# Side-chain substitutions in a minibinder against the ATP synthase epsilon subunit

The site on the bacterial F0F1 ATP synthase epsilon subunit poses a problem of mixed chemistry: a binder must cover nonpolar side chains on a set of strands while accommodating the polar and charged groups around them. The starting design, a 64-residue minibinder, meets this surface with two helices. All structures and binding outcomes here come from computation, not experiment.

Target sequence: MILRILLPTAKFLEEKVAKIKGEGLEGEFCLKPRHIDYSTALSPGIFSYITANGKEHFLAIDQGILVKQGDEVMIATRSTVAGELGQLNREVENMLIEKQEREKQGRSAVAKLEIGFIKRFLEFSHRS

Starting binder: HNNDDEEERKRRLTRAFDRMVREATRLIVAAPAAEDVDGDLSDELHQRAIRIAARYIRRTEREL

In silico complex, binder last:
């Protein structure tokens, strides 16, 4: 399964992965090569992917979209940061603050739901 | 083609990117909303949203 991550001005990542985990509109998702085609909107949150050697990598991923079509998973997001799980919590909080500031003018139901999901992930990170 | 030209290019690309994400998001959200009315329509909207969103991402990548 090929993971591709696109930023507004550059391609961030293209890598062969065995598994992707994150939070979508309908809750947590886990994508494997045989998973059916899938799409979701993304809020700022923690994502992980597992490479062929079994190593897990973590990303903070900003607002965007995810699409799985066959063996290809494409993420389009405003920004992403790779790193250690504990450090990524701060990056997600910064993304949420900036998103919330932009949305004070237009208040989005999708944004409110996704803020709740992100807070749950941050609480999980503190307990692990 | 100094810092000013590159910053203008980045702003233009970022606006196009945000528009693309917004339009793709509307399609992705619409398919679950149809499920309560017609399951076959919901499946069709899901597949259409995937195809169109994938096309949008690939087109945007080519413009980099």
């Amino acid at each position: 399964m090929i993971l591709r991550i696109l930023l507004p001005t550059a391609k961030f990542l293209e890598e062969k992965v065995a598994k992707i985990k994150g939070e979508g509109l309908e809750g947590e998702f886990c994508l494997k090569p045989r998973h059916i085609d899938y799409s979701t909107a993304l809020s700022p949150g923690i994502f992980s992917y597992i490479t062929a050697n079994g190593k897990e990598h973590f990303l903070a991923i900003d607002q965007g979209i995810l699409v799985k079509q066959g063996d290809e998973v494409m993420i389009a997001t405003r920004s992403t940061v790779a790193g250690e799980l504990g450090q990524l919590n701060r990056e997600v909080e910064n993304m949420l603050i900036e998103k919330q500031e932009r949305e004070k003018q237009g208040r989005s139901a999708v944004a409110k739901l996704e803020i709740g999901f992100i807070k749950r992930f941050l609480e999980f990170s503190h307990r692990s | 083609h100094n810092n000013d030209d590159e910053e203008e290019r980045k702003r233009r690309l970022t606006r196009a990117f945000d528009r693309m994400v917004r339009e793709a998001t509307r399609l992705i959200v619409a398919a679950p909303a149809a499920e309560d009315v017609d399951g076959d329509l919901s499946d069709e909207l899901h597949q259409r949203a995937i195809r169109i969103a994938a096309r949008y991402i690939r087109r945007t990548e080519r413009e980099l």

Each variant is built on, and compared with, the best design so far. Residues belong to the binder unless assigned to the target.

## F17E and I50V

F17, on helix 1, lies against target L6, L7, P8, A76 and T77, while I50, on helix 2, meets target D37, Y38, V67 and Q69. In the F17E/I50V variant, the binder's predicted hold on the target is much weaker. No reliable bound arrangement emerges. Placing a charge in a largely nonpolar patch is a plausible cause, although shortening I50 may contribute.

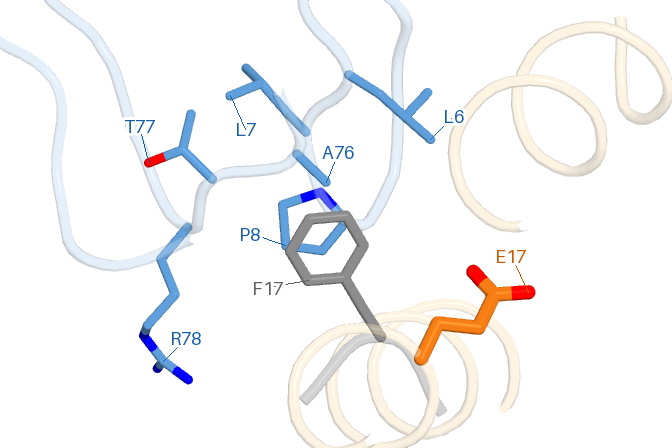
F17E, laid onto the earlier design's pose, with target L6, L7, P8, A76, T77 and R78 (old side chain gray, new orange, target blue). The close-ups each come from a single predicted structure, whose polar contacts are dashed; the text follows the consensus of the predictions, so the two can differ.

## L13M and A53I

L13, on helix 1, contacts target T9, and A53, on helix 2, grazes target I65 and V67. Predicted binding under L13M/A53I is impaired. M13 keeps its contact and I53 presses against both its neighbours, but the binder shifts and F17 leaves target L6 and L7. The bulkier I53 may displace the helices.

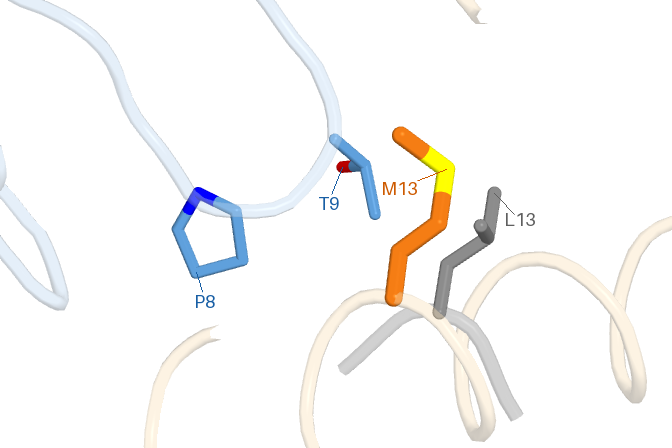
L13M with target P8 and T9, the old binder laid onto the new pose.

## K10H

K10, early in helix 1, rests against target T9. The computed outcome of K10H is essentially no change in engagement. Histidine makes the same contact, suggesting that lysine's charge matters little here. The starting design is retained.

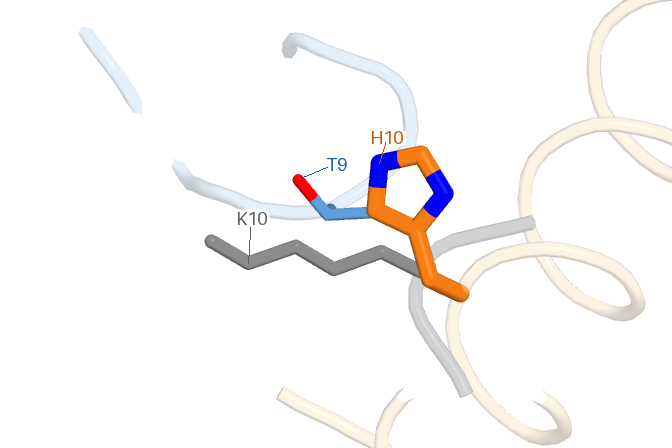
K10H with target T9.

## A24G and L64N

A24, on helix 1, contacts target I65, and the terminal L64 covers target L6, T9 and A10. The A24G/L64N variant is a weaker predicted binder than the best design so far. G24 only brushes target I65, and N64 has no lasting partner. Both substitutions remove nonpolar surface, and glycine also tends to destabilize helices, so either could be responsible.

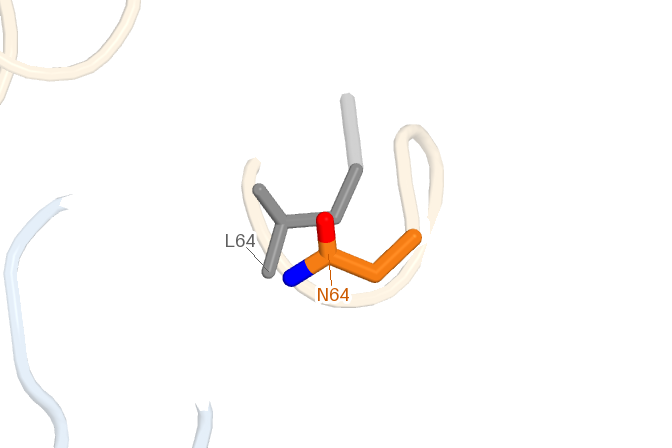
L64N, the old binder laid onto the new pose, with no target residue near enough to draw.

## F17V and L64Y

F17 and L64 both contact target L6 and nearby residues. F17V/L64Y is predicted to impair binding severely, and the complex cannot be modelled with confidence. Both variants that replace F17 fare this way, suggesting a need for its large ring, although neither changes it alone.

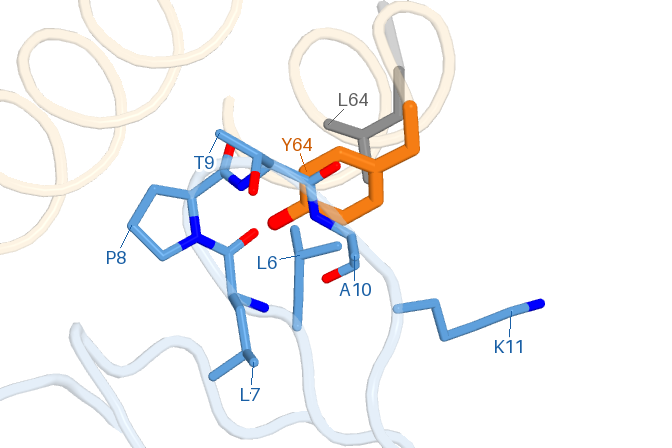
L64Y, laid onto the earlier design's pose, with target residues L6 through K11.

## E61Y and L64K

E61, late in helix 2, touches target L6 and forms a salt bridge with target K11, while lying near the like-charged target E14. L64 covers target L6, T9 and A10. Following E61Y/L64K, predicted binding is reduced. Y61 still meets target L6 but cannot form the salt bridge, and K64 disengages. Losing either the ion pair or the leucine could loosen this end of the binder.

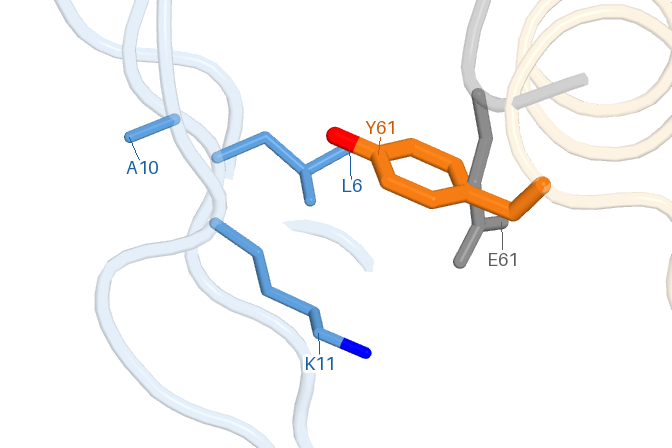
E61Y with target L6, A10 and K11, the old binder laid onto the new pose.

## L13I and I28E

L13 contacts target T9, and I28, further along helix 1, lies against target S39, T40 and I65. In the L13I/I28E variant, the modelled hold on the target is much weaker. I13 adds a contact with target P8, while E28 hydrogen-bonds to target S39 but gives up target I65. The hydrogen bond probably fails to repay the cost of stripping water from a carboxylate, though L13I may share the blame.

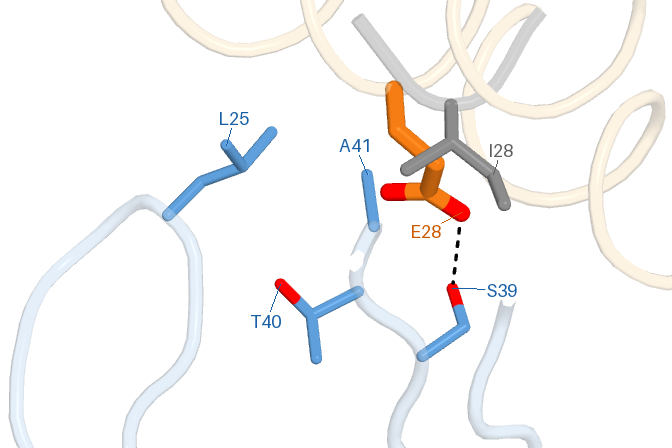
I28E with target L25, S39, T40 and A41, the old binder laid onto the new pose.

## I28V and R58Q

I28 reaches target S39, T40 and I65. R58, on helix 2, hydrogen-bonds to target Q69, forms a salt bridge with target E72 and lies along target M74. Computed binding under I28V/R58Q is impaired. V28 falls short of target I65, and Q58 keeps none of arginine's interactions. Shorter reach at either position, or the missing charge, could explain the loss.

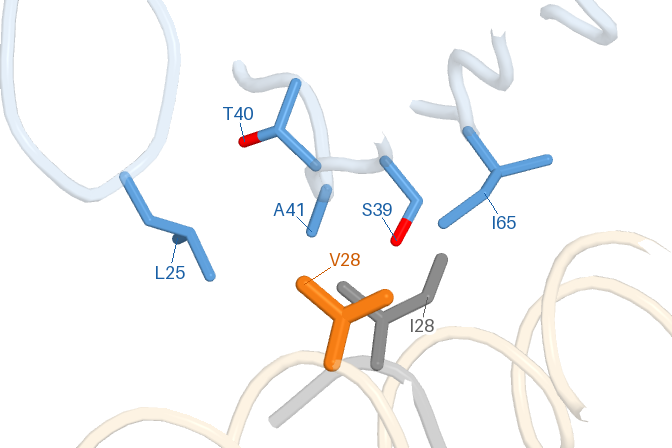
I28V with target L25, S39, T40, A41 and I65.

## A24L and R58L

A24 sits against target I65, and R58 engages target Q69, E72 and M74. The predicted outcome of A24L/R58L is a large loss of engagement. L24 still touches target I65, but L58 has no persistent contact, and I57 and T60 each lose one. Leucine cannot supply arginine's polar interactions, and it may be too bulky at position 24.

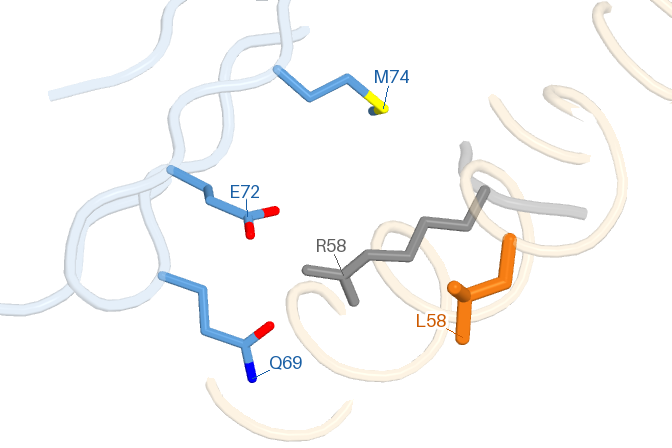
R58L with target Q69, E72 and M74.

## A24S and A33L

A24 contacts target I65, whereas A33, late in helix 1, has no regular partner. The A24S/A33L variant is a stronger predicted binder and becomes the best design so far. S24 keeps the contact with target I65, and L33 just reaches I118 on the target's helix. Serine probably fits because it stays small without discarding the side chain as glycine does. Neither substitution can be credited alone.

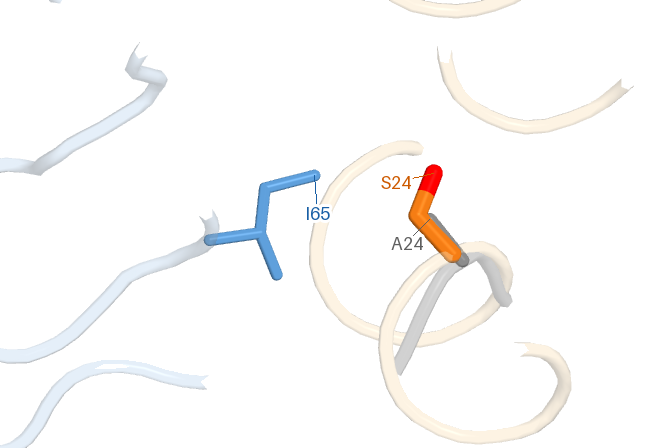
A24S with target I65, the old binder laid onto the new pose.

## V37I

V37, at the end of helix 1, makes no consistent target contact. V37I is predicted to improve binding and is carried forward. I37 also lacks a partner, but M20 and V21 now meet target I65 and T25 meets target A41, while F17 leaves target L6 and L7 and T14 leaves target P8. The effect may be indirect. However, a similar rearrangement accompanies K10H without benefit, so these contacts do not fully explain it.

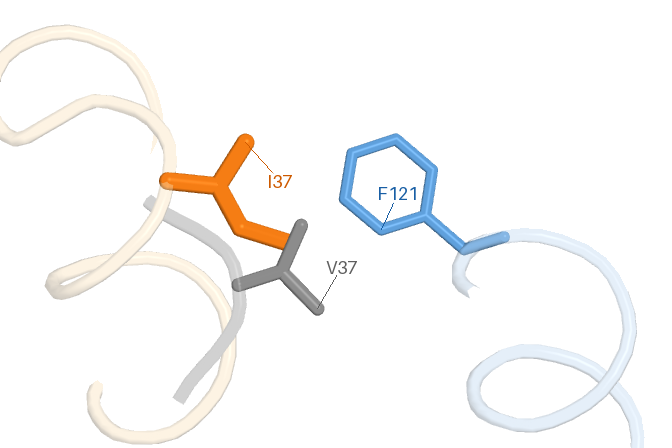
V37I with target F121.

## T60L

T60, late in helix 2, rests on target L6. Following T60L, computed binding is reduced. L60 additionally reaches target P8, but L64 loses target L6 and R58 loses its salt bridge with target E72. The larger side chain appears to gain its contact at its neighbours' expense.

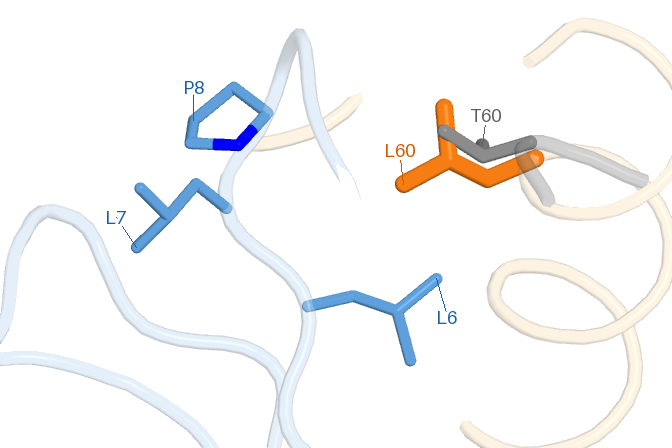
T60L with target L6, L7 and P8.

## D5T and T60L

D5, near the amino terminus, has no stable target contact, and T60 touches target L6. In the D5T/T60L variant, the predicted hold on the target is weaker. T5 remains unengaged, the losses seen with T60L alone recur, and E61 no longer lies against target K11. L60 is therefore the likely cause.

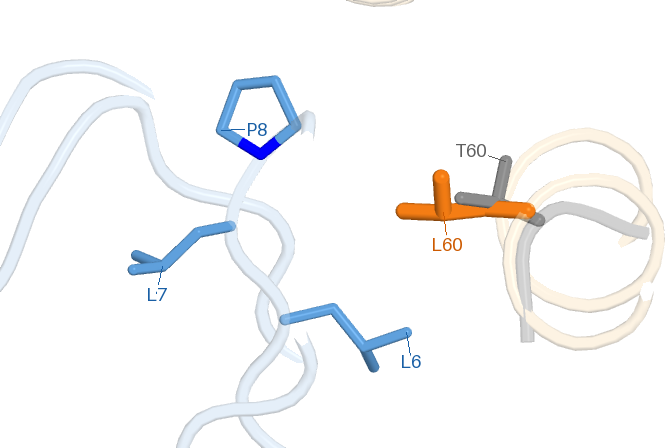
T60L, from the D5T/T60L variant, with target L6, L7 and P8.

## H46R and A53S

On helix 2, H46 hydrogen-bonds to target S39 and A53 contacts target V67. Predicted binding under H46R/A53S is roughly preserved. R46 trades the hydrogen bond for a salt bridge with target E26, and S53 keeps alanine's contact. The exchange may be even, or the two substitutions may offset each other. Neither is retained at this step.

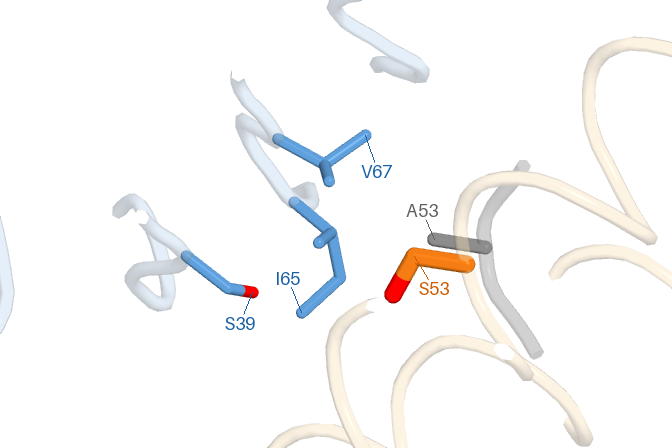
A53S with target S39, I65 and V67.

## R26Q and I37V

R26, on helix 1, forms a salt bridge with target E114, while I37 has no regular target contact. The modelled outcome of R26Q/I37V is little or no change. Q26 only skims target E114, and V37 remains unengaged. The salt bridge seems dispensable, and the result tempers the earlier case for I37, unless the two effects cancel. R26 and I37 stay.

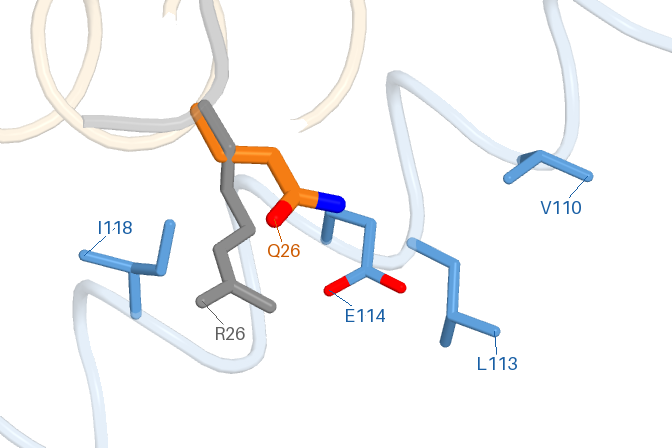
R26Q with target V110, L113, E114 and I118.

## E7D

E7, near the start of helix 1, does not engage the target. The E7D variant is predicted to be about equivalent to the best design so far and is not adopted. D7 also makes no lasting contact, as might be expected when charge is conserved outside the interface.

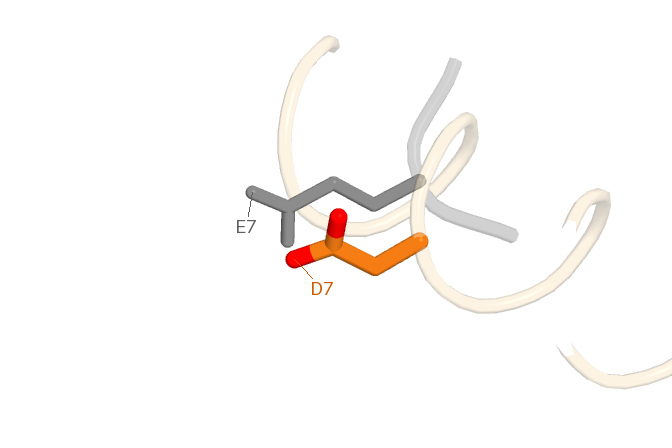
E7D, with no target residue near enough to draw.

## P32V and A53S

P32, in helix 1, lightly touches target E26, and A53 contacts target V67. P32V/A53S is predicted to improve binding, and both substitutions are carried forward. V32 makes fuller contact with target E26 and S53 keeps target V67, although E35 now approaches the like-charged target E26. Valine restores the backbone amide hydrogen that proline lacks and may steady the helix. A53S brings no net gain alongside H46R, which points toward P32V without isolating it.

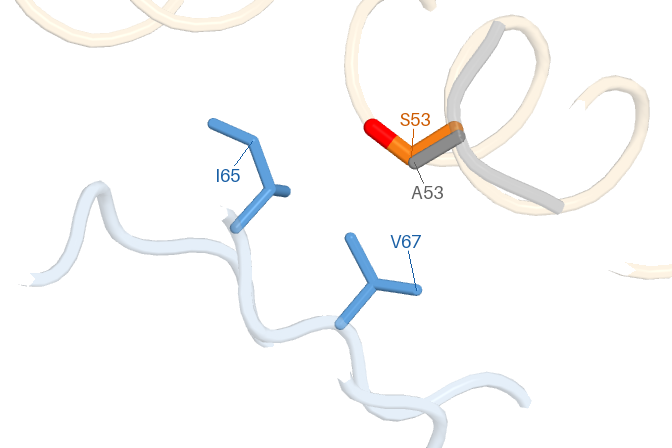
A53S, from the P32V/A53S variant, with target I65 and V67.

## A34K and E35K

Late in helix 1, A34 has no consistent target contact and E35 lies near target E26. Following A34K/E35K, predicted binding is reduced. K34 is unengaged, while K35 forms a salt bridge with target E26. M20 and V21 lose target I65 and T25 loses target A41, as T14 and F17 regain their original contacts. The new ion pair apparently does not compensate for this reseating of helix 1.

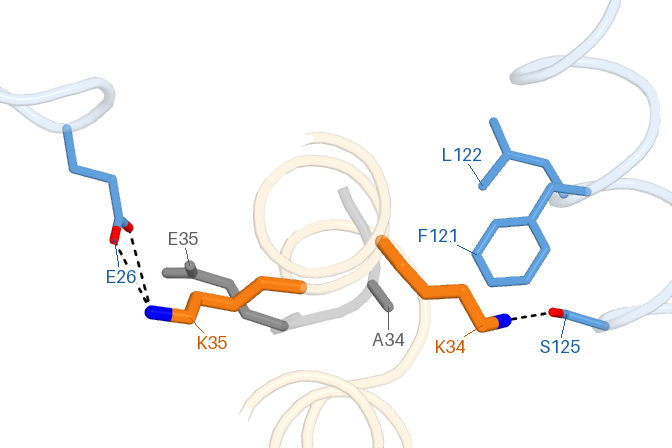
E35K and A34K with target E26, F121, L122 and S125.

## The resulting design

The best design overall carries A24S, P32V, A33L, V37I and A53S. Its interface is modelled with confidence, and its predicted binding is far better than that of the starting design.

Final binder: HNNDDEEERKRRLTRAFDRMVRESTRLIVAAVLAEDIDGDLSDELHQRAIRISARYIRRTEREL

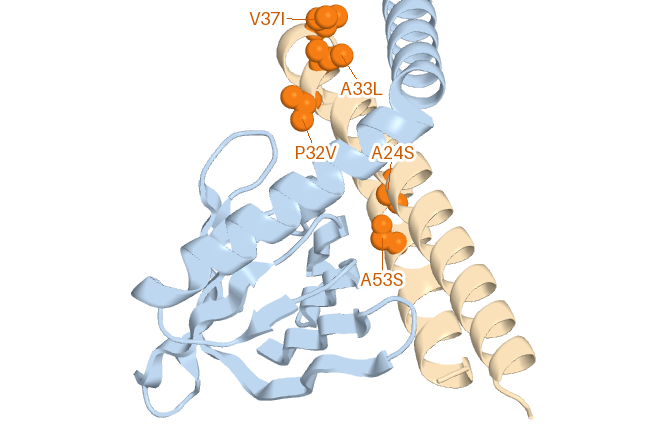
The final complex, with the target pale blue, the binder pale orange and side chains that differ from the start as orange spheres.

## What the predictions favor at this site

The predictions favor a largely nonpolar interface with closely matched side-chain sizes, though paired substitutions leave many individual assignments tentative. Position 17 suits a large aromatic ring against target P8, A76, T77 and R78. Position 28 suits isoleucine beside target S39 and T40, and position 64 suits leucine over target L6, T9 and A10. M20 and V21 cover target I65, while I50 and I57 seat helix 2 on the strands.

Small side chains are preferred at positions 24 and 53, where serine fits against target I65 and V67, and threonine is preferred to leucine at 60. Nonpolar residues at 32, 33 and 37 accompany the predicted gains. Among the polar residues, the clearest case is for arginine at 58, which engages target Q69, E72 and M74. Positions 7, 10, 26 and 46 appear more tolerant.

The changes to avoid are acids at 17 or 28, a smaller residue at 17, glycine at 24, added bulk at 24, 53 or 60, and loss of R58 or L64. A new salt bridge or extra contact is not enough in itself, and the predictions disfavor variants in which it comes at the cost of the surrounding fit.